Redesigning a nanobody against a Sphaerochaeta redox protein

The target is a putative redox protein from Sphaerochaeta, annotated as a regulator of disulfide bond formation. Its sequence, possibly a single domain, is: MLEIDARGLSCPQPVIETKKVLDRKIEKVTVLVDNQAAYENVTRYAKAAKYEVAAEKDGDSWSLVLTKA

The starting nanobody is: DVQLVESGGGLVQPGGSLRLSCAASGRTSRIKLIGWFRQAPGKEREFVVAITSSGRIHDAVSLEGRFTISRDNAKNTVYLQINSLRPEDTAVYYCASSPITSDDDIDLLGLMSYWGQGTLVTVSS

In silico complex, binder last:
């Protein structure tokens, strides 16, 4: 399992960390974010990279499961 | 952000041992992977050993277990114990960390987000 803990990171760092993993064509990765902007930006980036995004909110945070399409 | 400072490098004789330290500061709760890399003169930087926040250790098989990582969470410090030193171990040793963790043995060099300045280890007779 590969996980990116991007909670507390300011823009654009959550996308930068996500890019490192998606560039390696990892089949499944979980990204943790704690703000709306990071949620939206990581989701947009992942979809542009042909990953499906399944989001689950946990309190004030999101768990974004990215699966290669 | 995370700051990493290495220390403990120096000149040692073949067969000796050395312990390097990496002190982490800043937003250390986001360190999910932290470890050691090295770069010998004229060579590319290479992975040595890393530890995840859960305690899982990744090590480079080619180093035959001579390099041991340990962690002191109270001090936000990781250590690299280097035993049975050889001239080939001469390199600048870097501490690096990432908010990314993995159960798989993947190329960890590309996952690192924060780097220290390095500490030089010279092994000569």
């Amino acid at each position: 399992m590969l996980e990116i803990d991007a909670r507390g990171l300011s823009c654009p760092q959550p996308v930068i960390e996500t890019k490192k993993v998606l560039d390696r064509k990892i089949e499944k990765v979980t990204v943790l974010v704690d703000n709306q902007a990071a949620y939206e930006n990581v989701t947009r980036y992942a979809k542009a990279a042909k990953y499906e995004v399944a989001a689950e909110k946990d309190g004030d945070s999101w768990s974004l499961v990215l699966t290669k399409a | 952000d995370v700051q990493l400072v290495e220390s403990g490098g120096g000149l040692v004789q073949p067969g000796g041992s050395l312990r390097l330290s990496c002190a982490a500061s800043g937003r250390t709760s986001r360190i999910k992977l932290i470890g050691w890399f090295r770069q010998a003169p004229g060579k590319e930087r290479e992975f040595v050993v890393a530890i995840t926040s859960s305690g899982r250790i990744h090590d480079a098989v080619s180093l035959e277990g001579r390099f041991t990582i340990s962690r002191d969470n109270a001090k936000n410090t990781v250590y690299l114990q280097i035993n049975s030193l050889r001239p080939e171990d001469t390199a600048v040793y870097y501490c690096a960390s990432s908010p990314i963790t993995s159960d798989d043995d993947i190329d960890l060099l590309g996952l690192m987000s924060y780097w220290g300045q390095g500490t030089l280890v010279t092994v000569s007779s």

The site comprises target strand residues Leu2, Glu3, Ile4 and Asp5, helix residues Gln13, Glu17, Lys20, Val21 and Arg24, and loop residues Met1, Arg7, Gly8, Leu9 and Ile26. Numbering runs sequentially along each chain, without an antibody scheme. All structures and binding effects described here are computed, and none has been measured.

Each round mutates the best design so far, and mutations carry forward only where stated. They lie in the nanobody's third binding loop, CDR3, unless noted.

1. P99K + S102Y alters the starting design, which has no reliable pose from which to read contacts. The variant ranks worse. Its placement is also uncertain, so the structures offer no explanation.

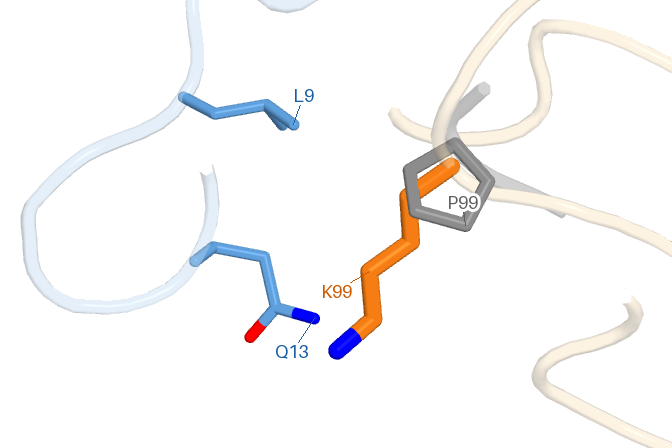
P99K near target Leu9 and Gln13, with the old binder laid onto the new pose; close-ups show old side chains in gray, new ones in orange and target residues in blue. Each close-up shows one of several predicted models, with close polar atoms joined by dashes; the text goes by what most predictions agree on, which may be fewer bonds.

2. G110P + S113T changes two other residues of the starting design, again with no known partners. Predicted affinity increases, and both mutations are kept. A defined pose emerges: Thr113 hydrogen-bonds to target Glu17 and Lys20 and rests against that glutamate, while Pro110 grazes target Lys20 and Arg24. Proline may stiffen the loop, and threonine adds a methyl group for packing, but their contributions cannot be separated.

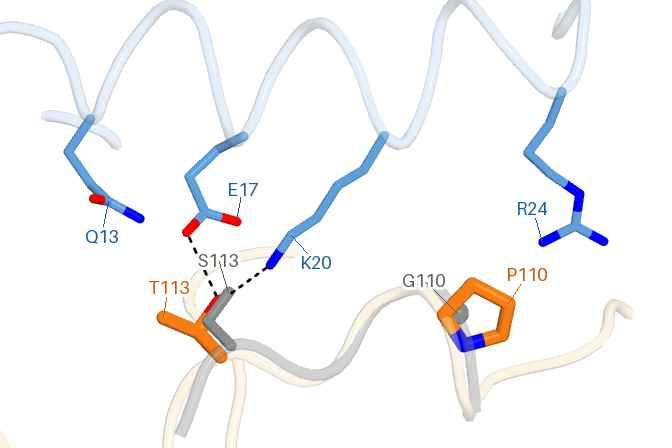
G110P + S113T with target Gln13, Glu17, Lys20 and Arg24.

3. I106N puts a polar amide in place of an isoleucine that lightly touches target Leu2 and Arg24. Predicted affinity decreases sharply. The pose becomes uncertain, which such faint contacts hardly explain; Ile106 may help support the loop itself.

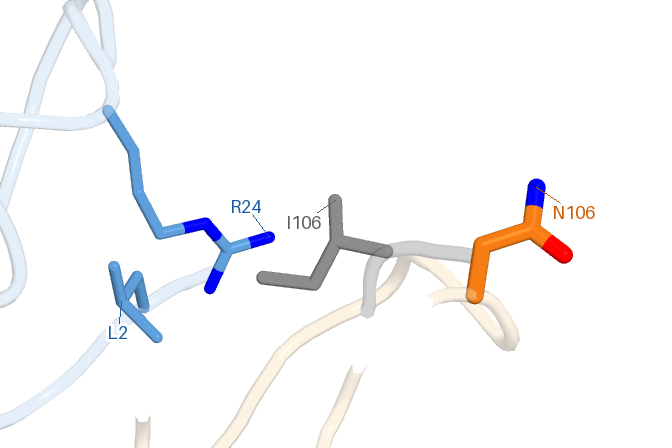
I106N beside target Leu2 and Arg24.

4. I100L + D107S changes Ile100, which nestles among target Leu2, Ile4, Glu17, Lys20 and Val21, and Asp107, whose backbone hydrogen-bonds to target Arg24. The pair ranks far worse. No dependable pose remains. This largely hydrophobic patch may prefer isoleucine's shape, though losing the aspartate could equally be responsible.

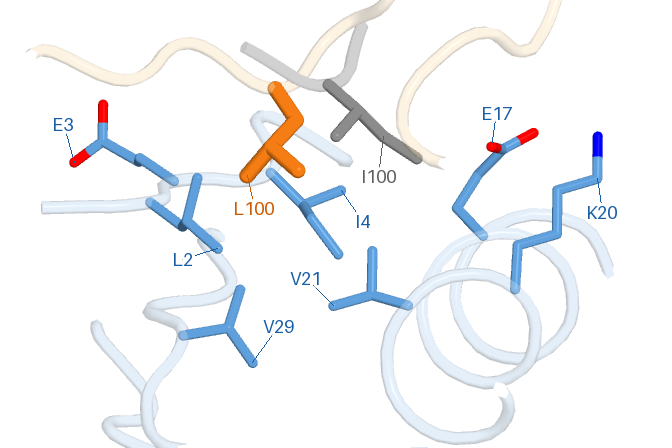
I100L among target Leu2, Glu3, Ile4, Glu17, Lys20, Val21 and Val29.

5. S102D + M112E introduces two acids. Ser102 lies against target Leu2, and the Met112 backbone hydrogen-bonds to target Lys20. The variant is predicted to bind much more weakly. It cannot be placed reliably, perhaps because charge is costly beside a leucine or because methionine supports the loop.

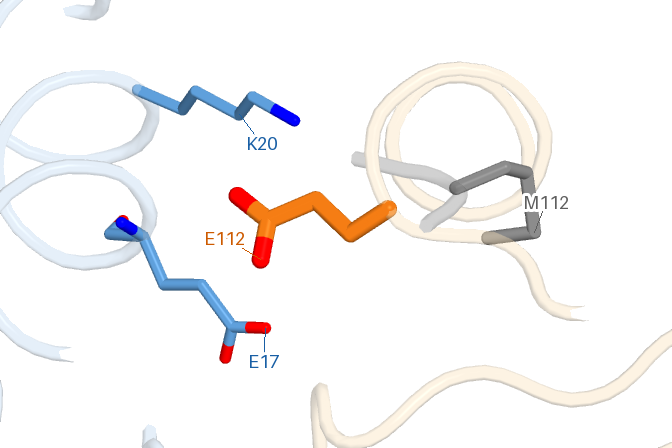
M112E with target Glu17 and Lys20.

6. P110W puts a large aromatic ring where proline skims target Lys20 and Arg24. The design ranks worse. Its pose is no longer well defined, suggesting that proline's backbone restraint is worth more here than added surface.

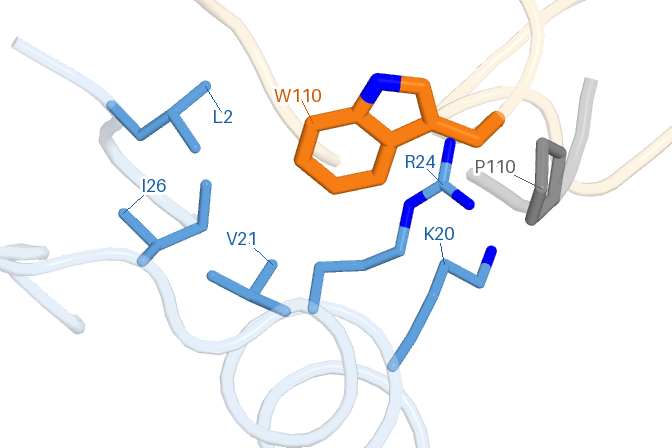
P110W with target Leu2, Lys20, Val21, Arg24 and Ile26.

7. P99N replaces a proline that shares a backbone hydrogen bond with target Asp5 and leans on target Glu17. Predicted affinity decreases. Asn99 keeps both contacts and adds a bond to the target's Asp5 backbone, and Pro110 settles against target Arg24. However, Ile100 loses its packing with target Glu17 and Lys20, so the extra bond may come at the expense of a neighbor's fit.

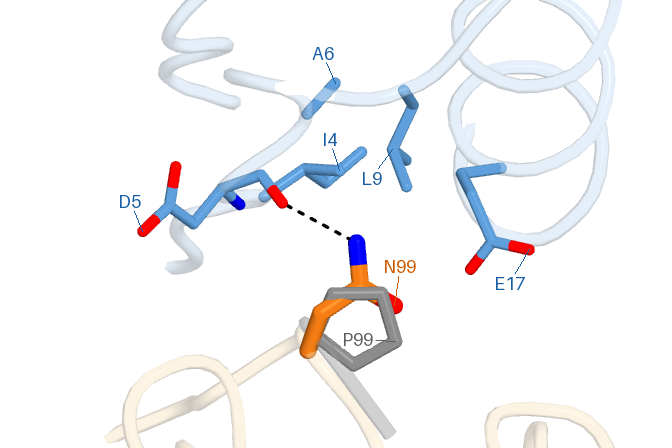
P99N with target Ile4, Asp5, Ala6, Leu9 and Glu17.

8. S102T + D103S changes the serine against target Leu2 and an aspartate paired backbone to backbone with target Met1. The design is predicted to bind much more tightly, and both mutations carry forward. The old contacts at these positions persist, and each new side chain hydrogen-bonds to the target's Met1 backbone, although Ile100 loses its packing with target Glu17. The two small hydroxyl residues probably help fasten the target's N-terminus.

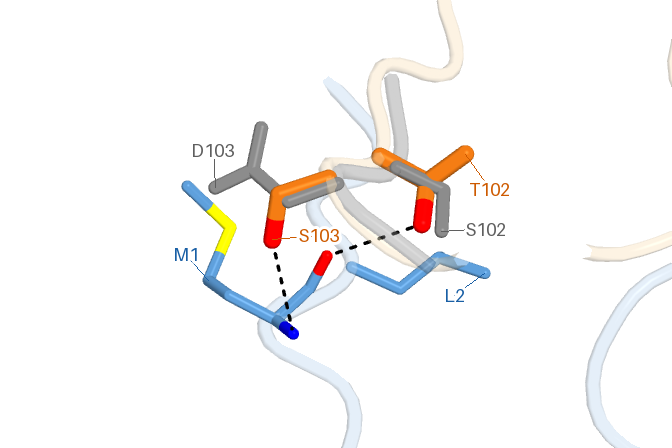
S102T + D103S beside target Met1 and Leu2.

9. D107Q + P110D moves a negative charge along the loop. Asp107 bonds through its backbone to target Arg24, and Pro110 brushes target Lys20 and Arg24. The result ranks far worse. With no reliable pose, it seems that any attraction to those basic residues fails to offset a disturbed loop.

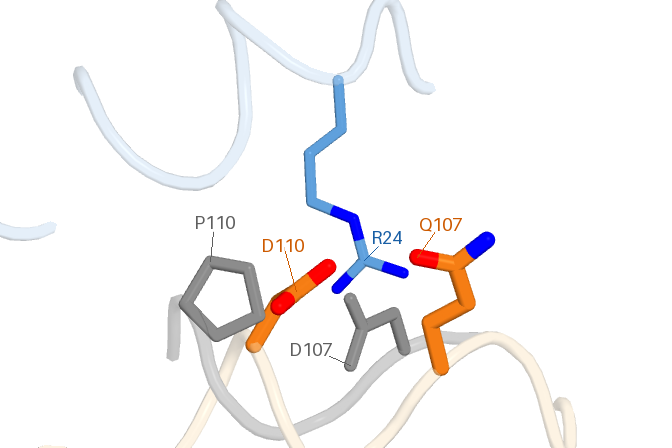
D107Q + P110D near target Arg24.

10. R30K + P99N combines mutations in two loops. Arg30, in CDR1, hydrogen-bonds to the target's Gly8 backbone and lies against target Gly8 and Leu9, while Pro99 contacts target Asp5 and Glu17. Predicted affinity decreases. Lys30 forms a salt bridge with target Asp5 and bonds to the backbone of target Arg7, but sits near that arginine's positive charge. Asn99 again adds a bond to target Asp5. Repulsion may contribute, though P99N ranks worse even alone.

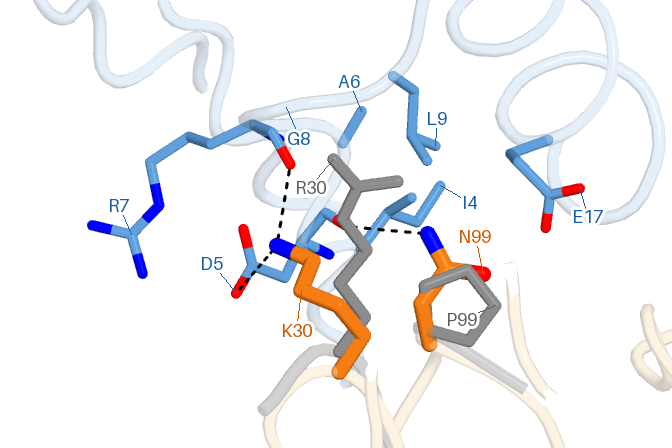
R30K + P99N with target Ile4 through Leu9, and Glu17.

11. D107I places a hydrophobic side chain on the residue whose backbone bonds to target Arg24. The variant is predicted to bind far more weakly. Ile107 meets target Leu2 and the pose shifts. Ile100 gains packing, but Arg30 loses its bond to target Gly8 and its contact with target Leu9, and the nanobody's Lys32 stops packing against target Asp5. Aspartate may maintain a loop shape that lets both loops engage.

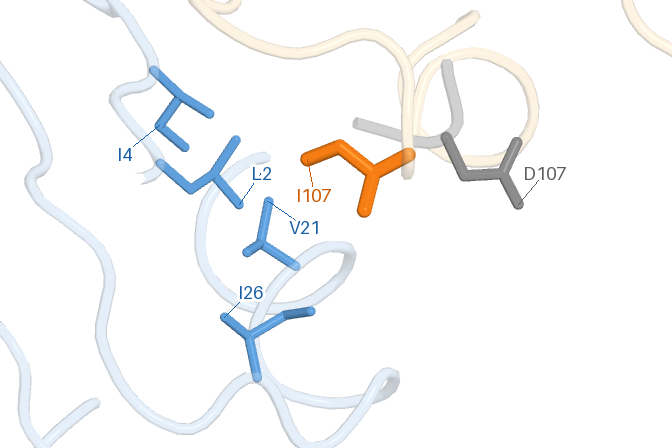
D107I with target Leu2, Ile4, Val21 and Ile26, the old binder laid onto the new pose.

12. L111Y enlarges a leucine in glancing contact with target Glu17, Lys20, Val21 and Arg24. Predicted affinity is about unchanged, and leucine stays. Tyr111 presses against target Leu2, Lys20, Val21 and Arg24, but Ile100 loses target Leu2 and Val21, and Ser103 loses its side-chain bond to target Met1. The ring appears to trade existing contacts for its own.

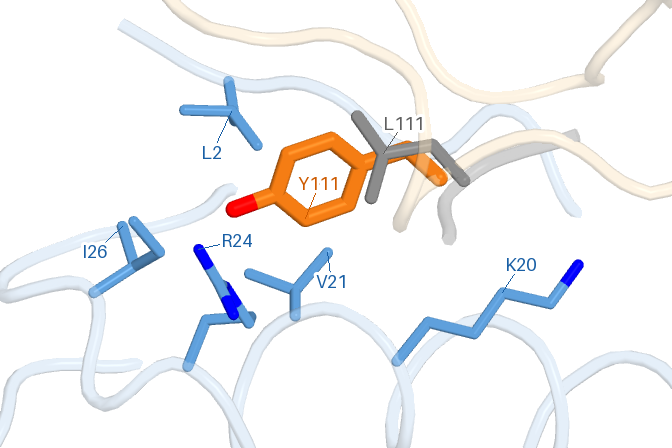
L111Y among target Leu2, Lys20, Val21, Arg24 and Ile26.

13. D107E + T113G lengthens the acid whose backbone bonds to target Arg24 and removes the side chain that bonds to target Glu17 and Lys20. Predicted affinity decreases steeply. The pose is unresolved. Losing threonine's hydroxyl is a plausible cause, but the longer acid may also matter.

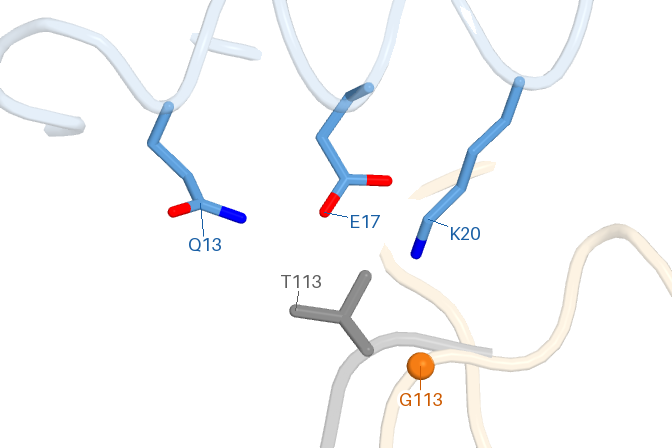
T113G with target Gln13, Glu17 and Lys20.

14. L111V shortens the leucine that skims the target helix from Glu17 to Arg24. It ranks far worse. Val111 rests on target Lys20, but Arg30 loses its bond to target Gly8, and Thr102 loses its hold on target Met1 and Leu2. Valine branches right next to the backbone, which may distort the loop and move distant contacts.

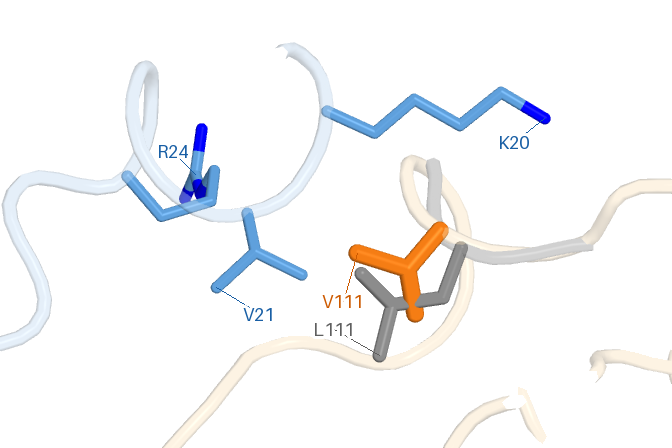
L111V beside target Lys20, Val21 and Arg24.

15. P110S + L111T puts hydroxyl residues at two positions that lightly contact the target helix, including Lys20 and Arg24. The design is predicted to bind much more weakly. No clear pose is found. Either the lost proline restraint or threonine's valine-like branching could be responsible.

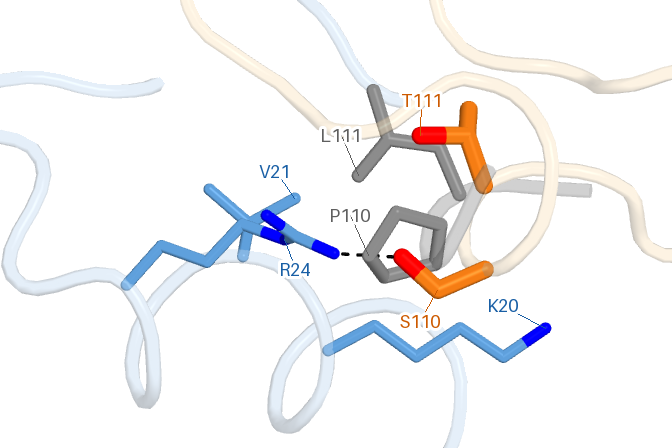
P110S + L111T with target Lys20, Val21 and Arg24.

16. I106L + L111I swaps two residues for their isomers. Ile106 grazes target Leu2, Arg24 and Ile26, and Leu111 grazes the target helix. The variant ranks far worse. Its placement is uncertain despite nearly unchanged hydrophobicity, which points to shape. Isoleucine is another beta-branched residue at 111, although I106L may contribute too.

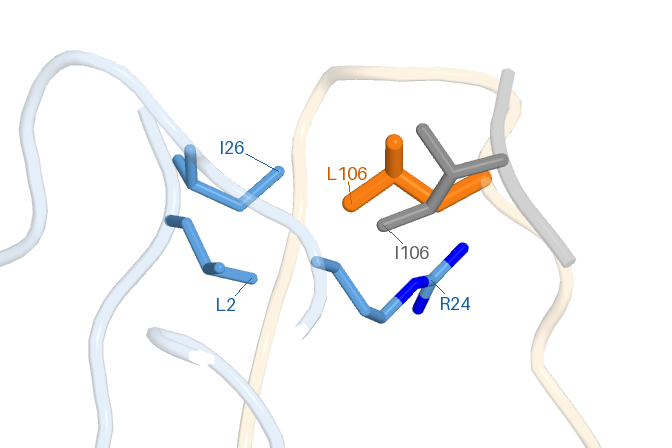
I106L near target Leu2, Arg24 and Ile26.

17. R30S trims the CDR1 arginine that bonds to target Gly8 and lies against target Gly8 and Leu9. Predicted affinity increases, and the mutation is kept. Ser30 makes no lasting target contact, but the nanobody's Arg27 now rests against target Gly8. A small residue may let CDR1 settle more comfortably, with less positive charge near target Arg7.

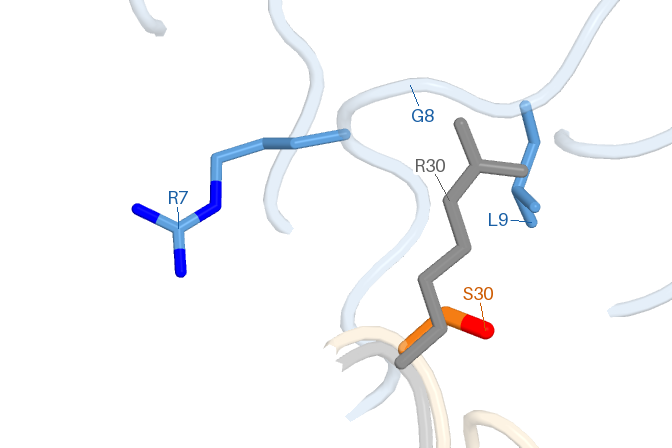
R30S with target Arg7, Gly8 and Leu9.

18. P99A + T101F changes two residues whose backbones pair with target Asp5 and Glu3, respectively; Pro99 also leans on target Leu9 and Glu17. Predicted affinity decreases greatly. Both backbone bonds survive, and Phe101 and Asp104 lie against target Met1, but Ala99 lacks proline's packing. That loss or the bulky phenylalanine may outweigh the new contacts.

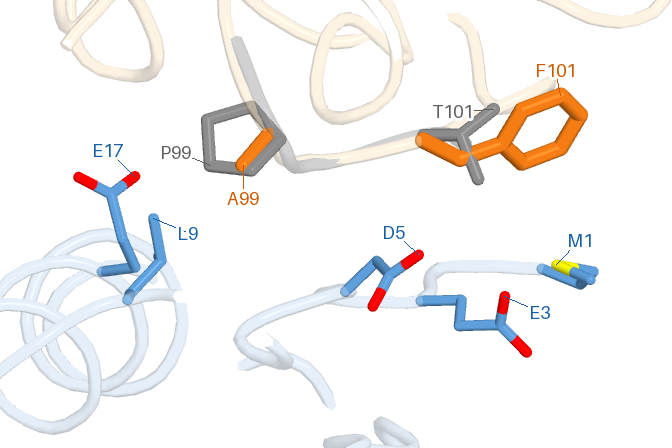
P99A + T101F with target Met1, Glu3, Asp5, Leu9 and Glu17.

The best design overall comes from round 17 and carries R30S + S102T + D103S + G110P + S113T. It ranks far better than the start and has a confidently modelled interface.

Its sequence is: DVQLVESGGGLVQPGGSLRLSCAASGRTSSIKLIGWFRQAPGKEREFVVAITSSGRIHDAVSLEGRFTISRDNAKNTVYLQINSLRPEDTAVYYCASSPITTSDDIDLLPLMTYWGQGTLVTVSS

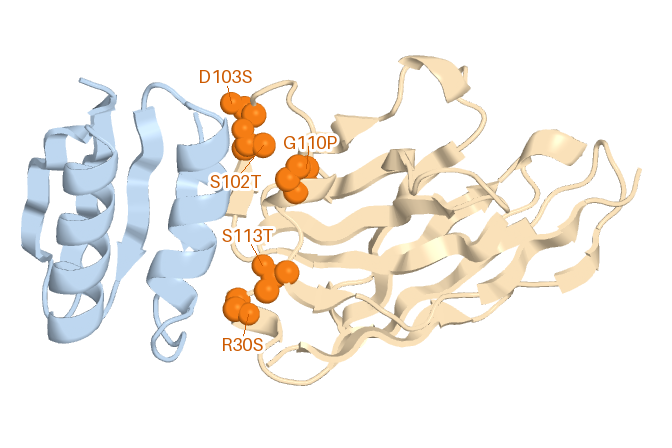
The final complex, with the target in pale blue, the binder in pale orange and side chains that differ from the start as orange spheres.

The predictions favor a CDR3 that runs along the target's first strand, with the backbones of Pro99, Thr101 and Ser103 bonded to target Asp5, Glu3 and Met1. Proline is preferred at 99, and Ile100 supplies hydrophobic packing between the target's strand and helix. Small hydroxyl residues at 102 and 103, favored as a pair, join Asp104 in bonding to the target's Met1 backbone.

Along the target helix, the favored design pairs a rigid Pro110 with Thr113, whose hydroxyl reaches target Glu17 and Lys20. The backbones of Asp107 and Met112 bond to target Arg24 and Lys20. Isoleucine at 106 and aspartate at 107 are worth retaining, while 111 accepts leucine or tyrosine. In CDR1, a small serine is favored at 30, with Arg27 bonding to target Gly8 and Lys32 forming a salt bridge with target Asp5, though neither basic residue is tested by mutation.

The predictions disfavor asparagine at 99 or 106, isoleucine at 107, tryptophan at 110 and valine, perhaps any beta-branched residue, at 111. They also argue against adding a local contact at the cost of established ones, or assuming that a residue with little target contact is free to change.